Mutations in a nanobody designed against a ribonuclease P protein

The site posed a problem of mixed chemistry. Aromatic and aliphatic side chains lay among lysines and other polar groups, spread over helices, strands and loops, so a binder had to cover nonpolar surface without stranding charges away from water. The target was the ribonuclease P protein component from Candidatus Falkowbacteria, and the binder was a nanobody (VHH). All structures and binding effects were computed, not measured.

Target sequence: MFAKQRSLVKQKDFEKIFKQGRAYYTKLLGVKILTNQSNFNRFGIIVGAKVSKKATERNRLKRQLRQAVWELDKKLKPGFDLAVMALPGFLNQTYANVKSELEKIFKGLKIFK

Starting nanobody: QVQLVESGGGLVQAGDSLTLSCAASGRTSSVYAYGWFRQHPGKEREFVASIMLDIDLTYYADSVKGRFTISRDDVKNMVYLQMNSLKPEDTAVYYCAANEYPFSIYNPEDFDYWGQGTQVTVSS

Predicted complex (target, then binder):
Amino acid sequence: MFAKQRSLVKQKDFEKIFKQGRAYYTKLLGVKILTNQSNFNRFGIIVGAKVSKKATERNRLKRQLRQAVWELDKKLKPGFDLAVMALPGFLNQTYANVKSELEKIFKGLKIFK
Amino acid sequence: QVQLVESGGGLVQAGDSLTLSCAASGRTSSVYAYGWFRQHPGKEREFVASIMLDIDLTYYADSVKGRFTISRDDVKNMVYLQMNSLKPEDTAVYYCAANEYPFSIYNPEDFDYWGQGTQVTVSS
């Protein structure tokens, strides 16, 4: 699990990202980022009802997405708050596809080291 | 593709409460956020409140925090703005807006659909 300071949990943190950040979308995922005041990245993972109406399925997809983001974080520039949202196309994707799609997005956002 | 109709505006006294309603119709399944904006005479529209549907997060302008509450009824496709402790400074035309774009919940320029507005007048 991420250390507590590596996760976005407070509404005010999401508010800043949504208000000021920049975004990149694919059919599977949307990511919005904003610079923060620390030397590490923080992530908020969003899987909503548009992806699945089943809470157990949404929680499973959250865990999958969270793991993929955590593995990629080592390759990212530090100092960003990131909101990562699953879009309707996300359902039924393999872990490898999710990770590949995140790499595409992070390249598009130009936040790889 | 989304139509929005506001109601509930009117003339009230300072300190009163008022509930605005917004009826959404059309392709509402594509909406990611609803917002309330207001326009004072001679000014540009300003943000009041918004709700992001997927995770039910609500956001408020500093000037209305603690006094206004945005809510929704997904079954009826209704969005509400409960306005308590109204002040003369709250006098404006209030607009309901909808956005089909995730993450864009504050800037009026990012909202795709708008209602016609409802006048709220708060006298001292």

Residues were numbered sequentially along each chain, without an antibody numbering scheme. All mutations were in the binder. Each candidate was made from and compared with the working design, initially the starting nanobody.

The Y59H/Y101I variant was predicted to bind the target about equally well and was not retained. In CDR2, Y59 had lain against target E15 and F18, whereas histidine reached only E15. In CDR3, isoleucine only grazed target Y25, on which Y101 had rested, and binder P102 lost contact with target M85. These contacts appeared dispensable.

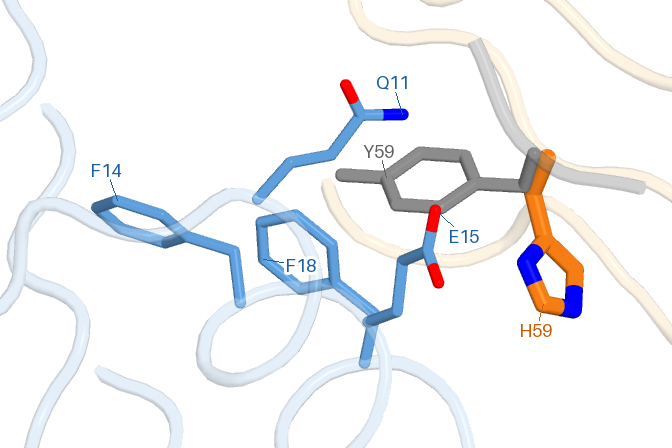
Y59H beside target Q11, F14, E15 and F18, with the old side chain gray, the new one orange and target residues blue, as in all close-ups. These views use one predicted model apiece and draw its polar contacts as dashes; a bond that most other predictions lack is treated as absent in the text.

Against the target, D54Y with L57I made for a worse predicted binder. In CDR2, D54 had adjoined target G48, and L57 had covered target Q11 and F14. The candidate could not be placed reliably, so crowding by the tyrosine and a poorer fit of the β-branched isoleucine both remained possible.

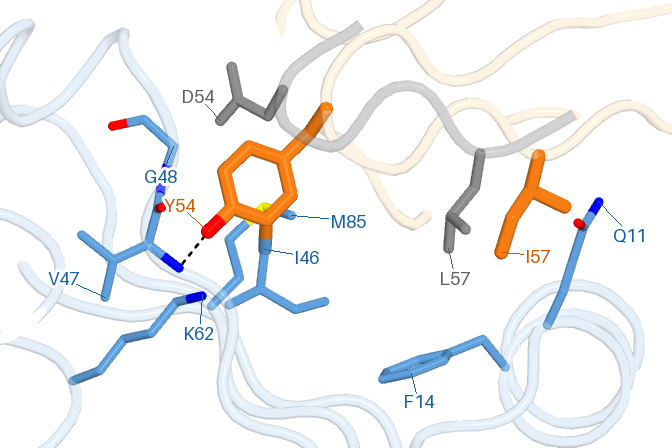
D54Y and L57I near target Q11, F14, I46, G48 and M85.

Within the binder, Y59N and Y106K together sharply decreased the predicted affinity. Both tyrosines had met target E15 and F18, and Y106, in CDR3, had also reached K19. No dependable complex emerged. Removing both rings may have uncovered F18, while the new lysine could have been repelled by K19.

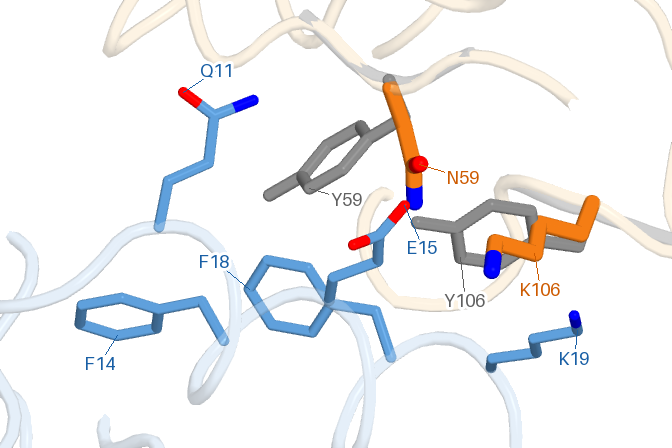
Y59N and Y106K laid onto the earlier pose, with target Q11, F14, E15, F18 and K19.

S30P with Y106L was predicted to be strongly unfavorable for binding, and the binding geometry became uncertain. S30, in CDR1, had only brushed target K50, while Y106 had spanned target E15, F18 and K19. Leucine, like lysine, lacked a broad ring to cover that helix, although proline might also have distorted CDR1.

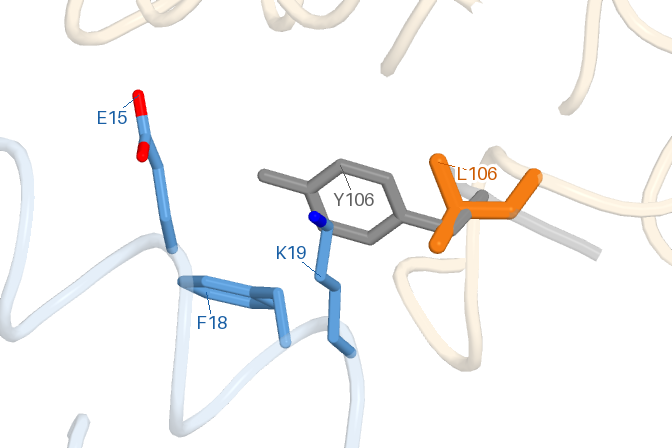
Y106L beside target E15, F18 and K19.

Swapped into the working design, Y32V and M52L severely impaired predicted binding and left no credible placement. In CDR1, Y32 had contacted target K50 and M85, and in CDR2, M52 had bridged target F18 and M85. Branched leucine may have fitted less well than flexible methionine, but its effect was not separable from that of the valine.

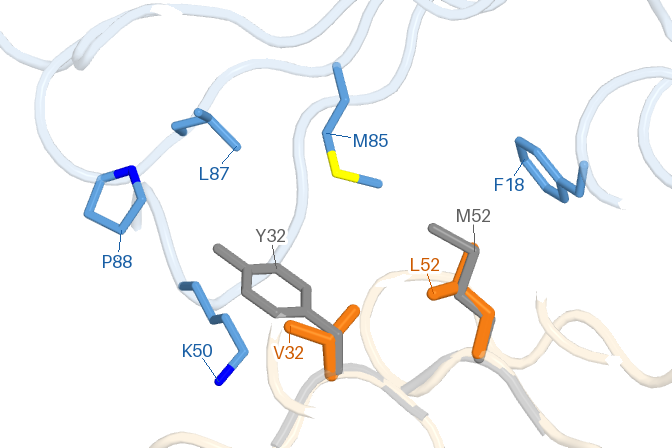
Y32V and M52L laid onto the earlier pose, with target F18, K50, M85, L87 and P88.

The S29T/Y32D variant was expected to bind the target worse, and its orientation was unresolved. S29, in CDR1, had hydrogen-bonded to target K50 through its backbone, which threonine could in principle also do. Aspartate in place of Y32 might have paired with K50, but would have brought a charge close to nonpolar target M85, a possible cost.

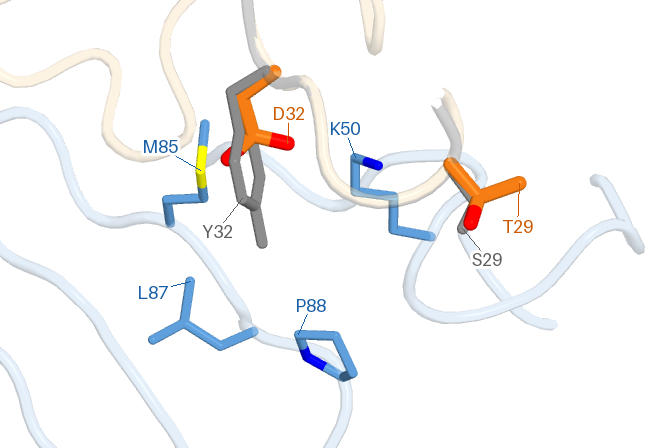
Y32D and S29T laid onto the earlier pose, with target K50, M85, L87 and P88.

D54L with L57Y made for a poorer predicted binder, without a trustworthy model of the complex. Leucine removed the carboxylate beside target G48, and tyrosine added bulk and a hydroxyl where L57 had met target Q11 and F14. Position 54 may have needed its acidic group, though either mutation could have been responsible.

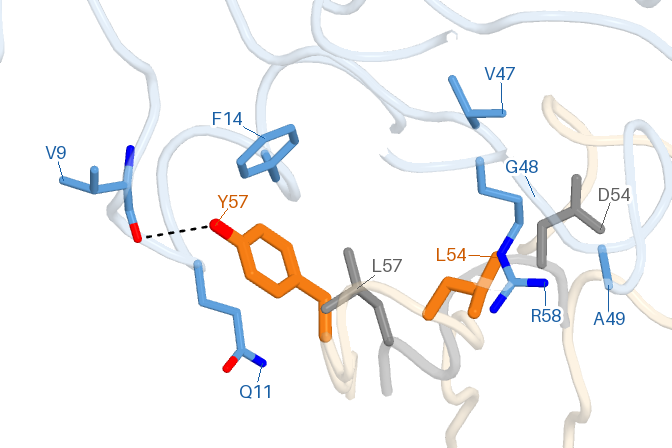
L57Y and D54L near target V9, Q11, F14, G48 and A49.

The S30L and F103Y mutations greatly decreased the computed affinity, and no reliable arrangement was found. S30 had been peripheral, whereas F103, in CDR3, had nestled among target F18, Y25, G30, V31, K32 and M85, with a backbone hydrogen bond to K32. So enclosed a pocket plausibly offered neither room nor a partner for an added hydroxyl.

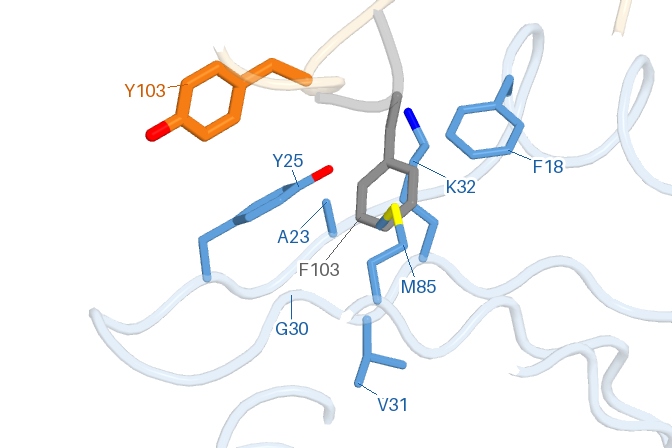
F103Y among target F18, Y25, G30, V31, K32 and M85.

Y32S with Y101R was roughly neutral for predicted binding and was not adopted. Serine lost the contact with target M85 and only skimmed K50, while arginine kept little contact with target Y25. Binder D54 gained a hydrogen bond to the backbone of target A49, perhaps in compensation. Neither ring seemed essential, so ring loss alone was unlikely to explain the earlier Y32V and Y32D results.

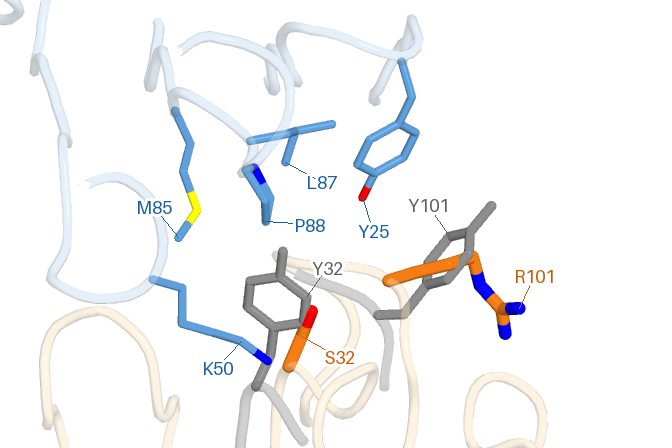
Y32S and Y101R near target Y25, K50, M85, L87 and P88.

Introduced into the working design, L57F and T58R boosted predicted binding, and both were carried forward. F57 kept the leucine's contacts with target Q11 and F14 and extended to E15 and F18, although binder Y59 lost F18. R58, also in CDR2, preserved the backbone hydrogen bond to Q11. Binder D54 gained hydrogen bonds to the backbone of target A49 and K50, plus contact with M85. Wider coverage of the helix and a better-seated CDR2 may both have contributed.

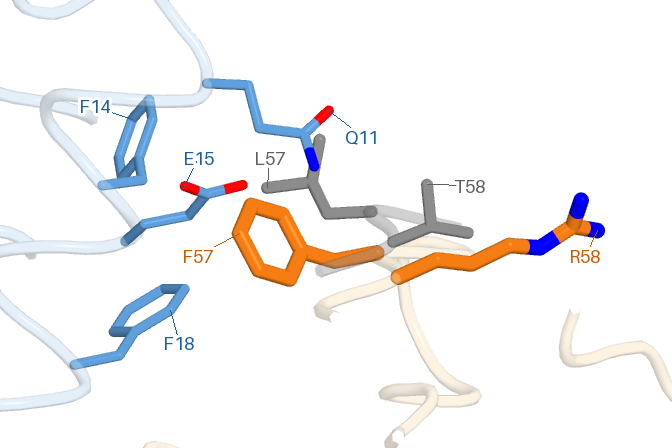
L57F and T58R beside target Q11, F14, E15 and F18.

The D54L/I55F variant was predicted to bind far worse and could not be positioned with confidence. A leucine side chain could not reproduce the hydrogen bonds from D54 to the backbone of target A49 and K50, a plausible penalty. Phenylalanine may also have been too large where I55, in CDR2, had rested against target I46.

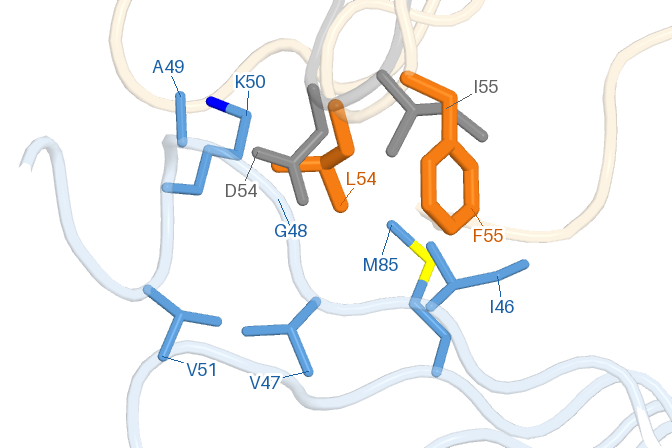
D54L and I55F laid onto the earlier pose, with target I46, G48, A49, K50 and M85.

Against the target, D54E with P102K made for a much worse predicted binder, with no well-defined complex. Glutamate lengthened the side chain facing the target A49–K50 loop but kept its carboxylate. Lysine was the more drastic substitution, replacing a rigid CDR3 proline that had lain on target Y25 and M85 and formed a backbone hydrogen bond to Y25. A loosened, newly charged loop was one possible explanation.

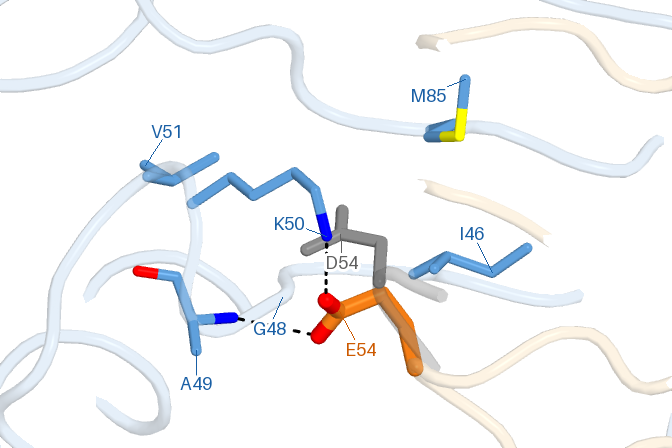
D54E near target I46, G48, A49, K50 and M85.

Within the binder, F57L and F103Y markedly lowered the predicted affinity and left the docking uncertain. F57L restored the starting leucine, which had supported a defined complex, if with less reach along the target helix. Suspicion therefore fell mainly on the hydroxyl added at position 103, in a pocket whose lining now included target A83.

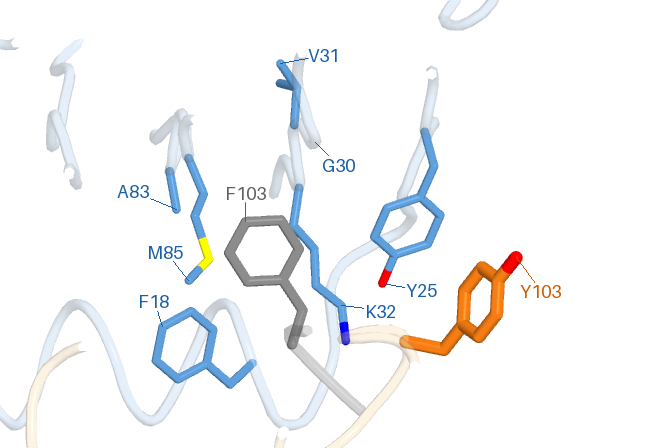
F103Y laid onto the earlier pose, with target F18, Y25, G30, V31, K32, A83 and M85.

S30N with V31I was predicted to be about neutral for binding, and the working design was unchanged. In CDR1, asparagine remained as marginal to target K50 as serine had been, and isoleucine kept the backbone hydrogen bond from binder V31 to K50. A main-chain interaction could reasonably survive such a modest side-chain change.

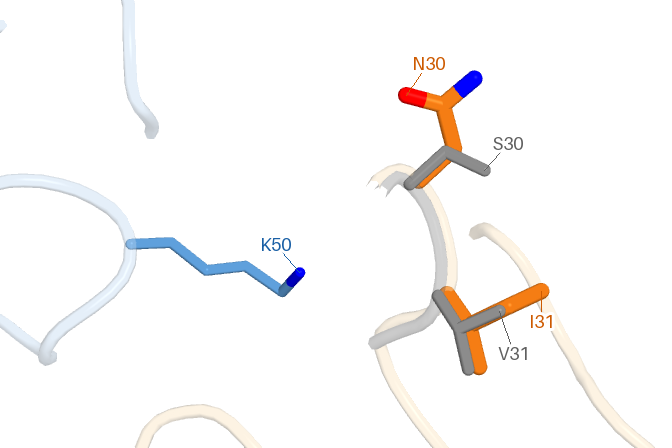
V31I and S30N beside target K50.

Swapped into the working design, L53V and I105V greatly boosted predicted binding, and both were kept. In CDR2, V53 touched target K50, whereas L53 had made no consistent target contact. In CDR3, V105 lay against target F18 as I105 had. Binder Y59 regained F18, met target Q11 and hydrogen-bonded to its backbone, while binder F57 withdrew from target E15 and F18. The smaller side chains may have let the loops settle differently, though the contacts did not fully explain so large a gain.

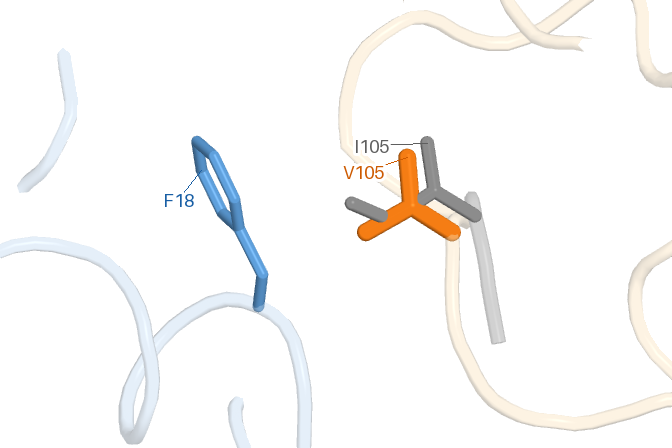
I105V beside target F18.

The Y32D/F103L variant was expected to bind far worse, and its placement was unreliable. Aspartate again put a charge where Y32 had met target K50 and M85. F103 had filled its pocket and made backbone hydrogen bonds to target Y25 and K32, and leucine probably left part of that space empty. Together with the tyrosine results, this suggested a close fit to phenylalanine, although position 103 was never mutated alone.

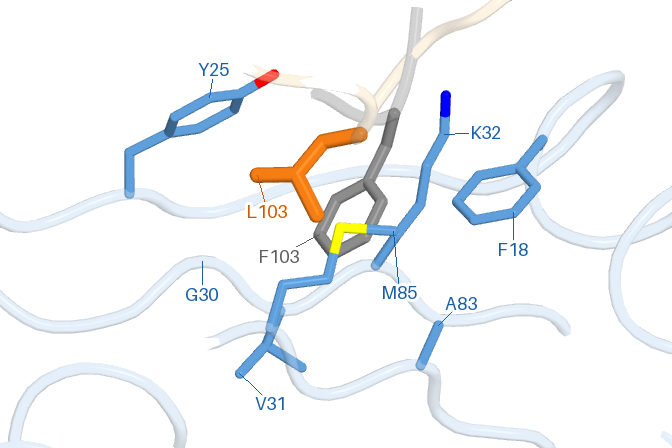
F103L among target F18, Y25, G30, V31, K32, A83 and M85.

D54E with Y101L made for a better predicted binder and became the working design. E54 kept the contacts with target G48, K50 and M85 and the hydrogen bonds to the backbone of A49 and K50, losing only the bond between its own backbone and that of A49. L101 took over the tyrosine's contact with target Y25, and binder F57 gained target K10. These small shifts did not identify the source of the gain. Glutamate was nevertheless tolerated here, which pointed to P102K as the likelier liability in the earlier pairing.

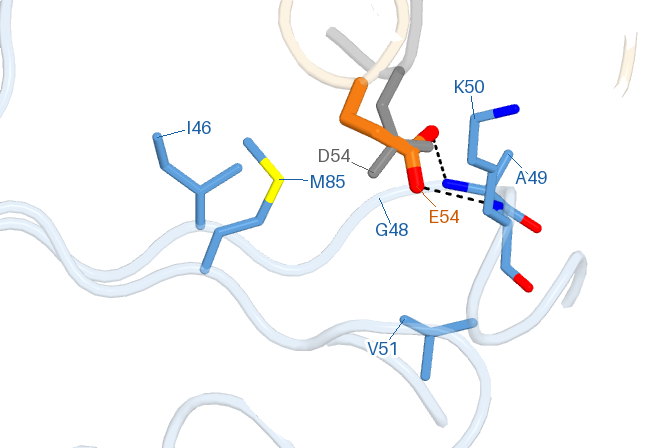
D54E beside target I46, G48, A49, K50 and M85.

This candidate was the best overall, carrying L53V, D54E, L57F, T58R, Y101L and I105V. Its interface was modelled with confidence, and it was predicted to bind far better than the starting nanobody.

Final nanobody: QVQLVESGGGLVQAGDSLTLSCAASGRTSSVYAYGWFRQHPGKEREFVASIMVEIDFRYYADSVKGRFTISRDDVKNMVYLQMNSLKPEDTAVYYCAANELPFSVYNPEDFDYWGQGTQVTVSS

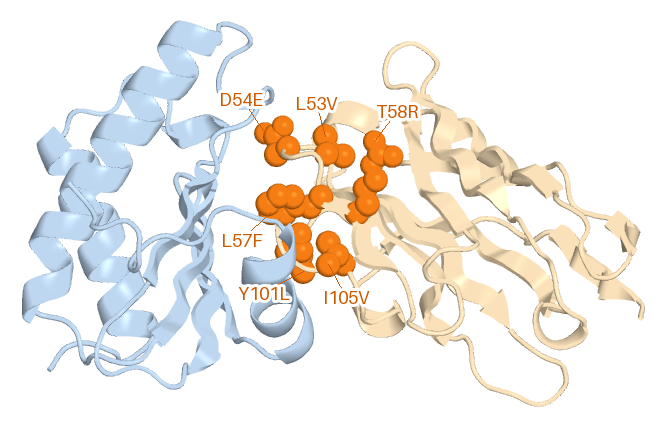
The final complex, with the target pale blue, the binder pale orange and side chains that differed from the start shown as orange spheres.

Although all mutations came in pairs, the predictions favored a recognizable binder. In CDR3, they favored F103 in the pocket formed by target F18, Y25 and the neighboring strands, a rigid P102 against target Y25 and M85, and a compact V105 and aromatic Y106 over target F18. In CDR2, they favored aspartate or glutamate at position 54 to accept hydrogen bonds from the target A49–K50 backbone, valine at 53, and F57 and Y59 along the helix beginning near target Q11, which R58 held through its backbone. Binder M52 and I55 supplied nonpolar contacts with target F18 and I46, while CDR1 engaged target K50 largely through main-chain hydrogen bonds.

Binder position 101 accepted varied side chains, and positions 30, 31 and 32 tolerated asparagine, isoleucine and serine, respectively. The predictions argued most consistently against tyrosine or leucine at 103, removal of the ring at 106 and loss of the carboxylate at 54, and more tentatively against lysine at 102 or aspartate at 32.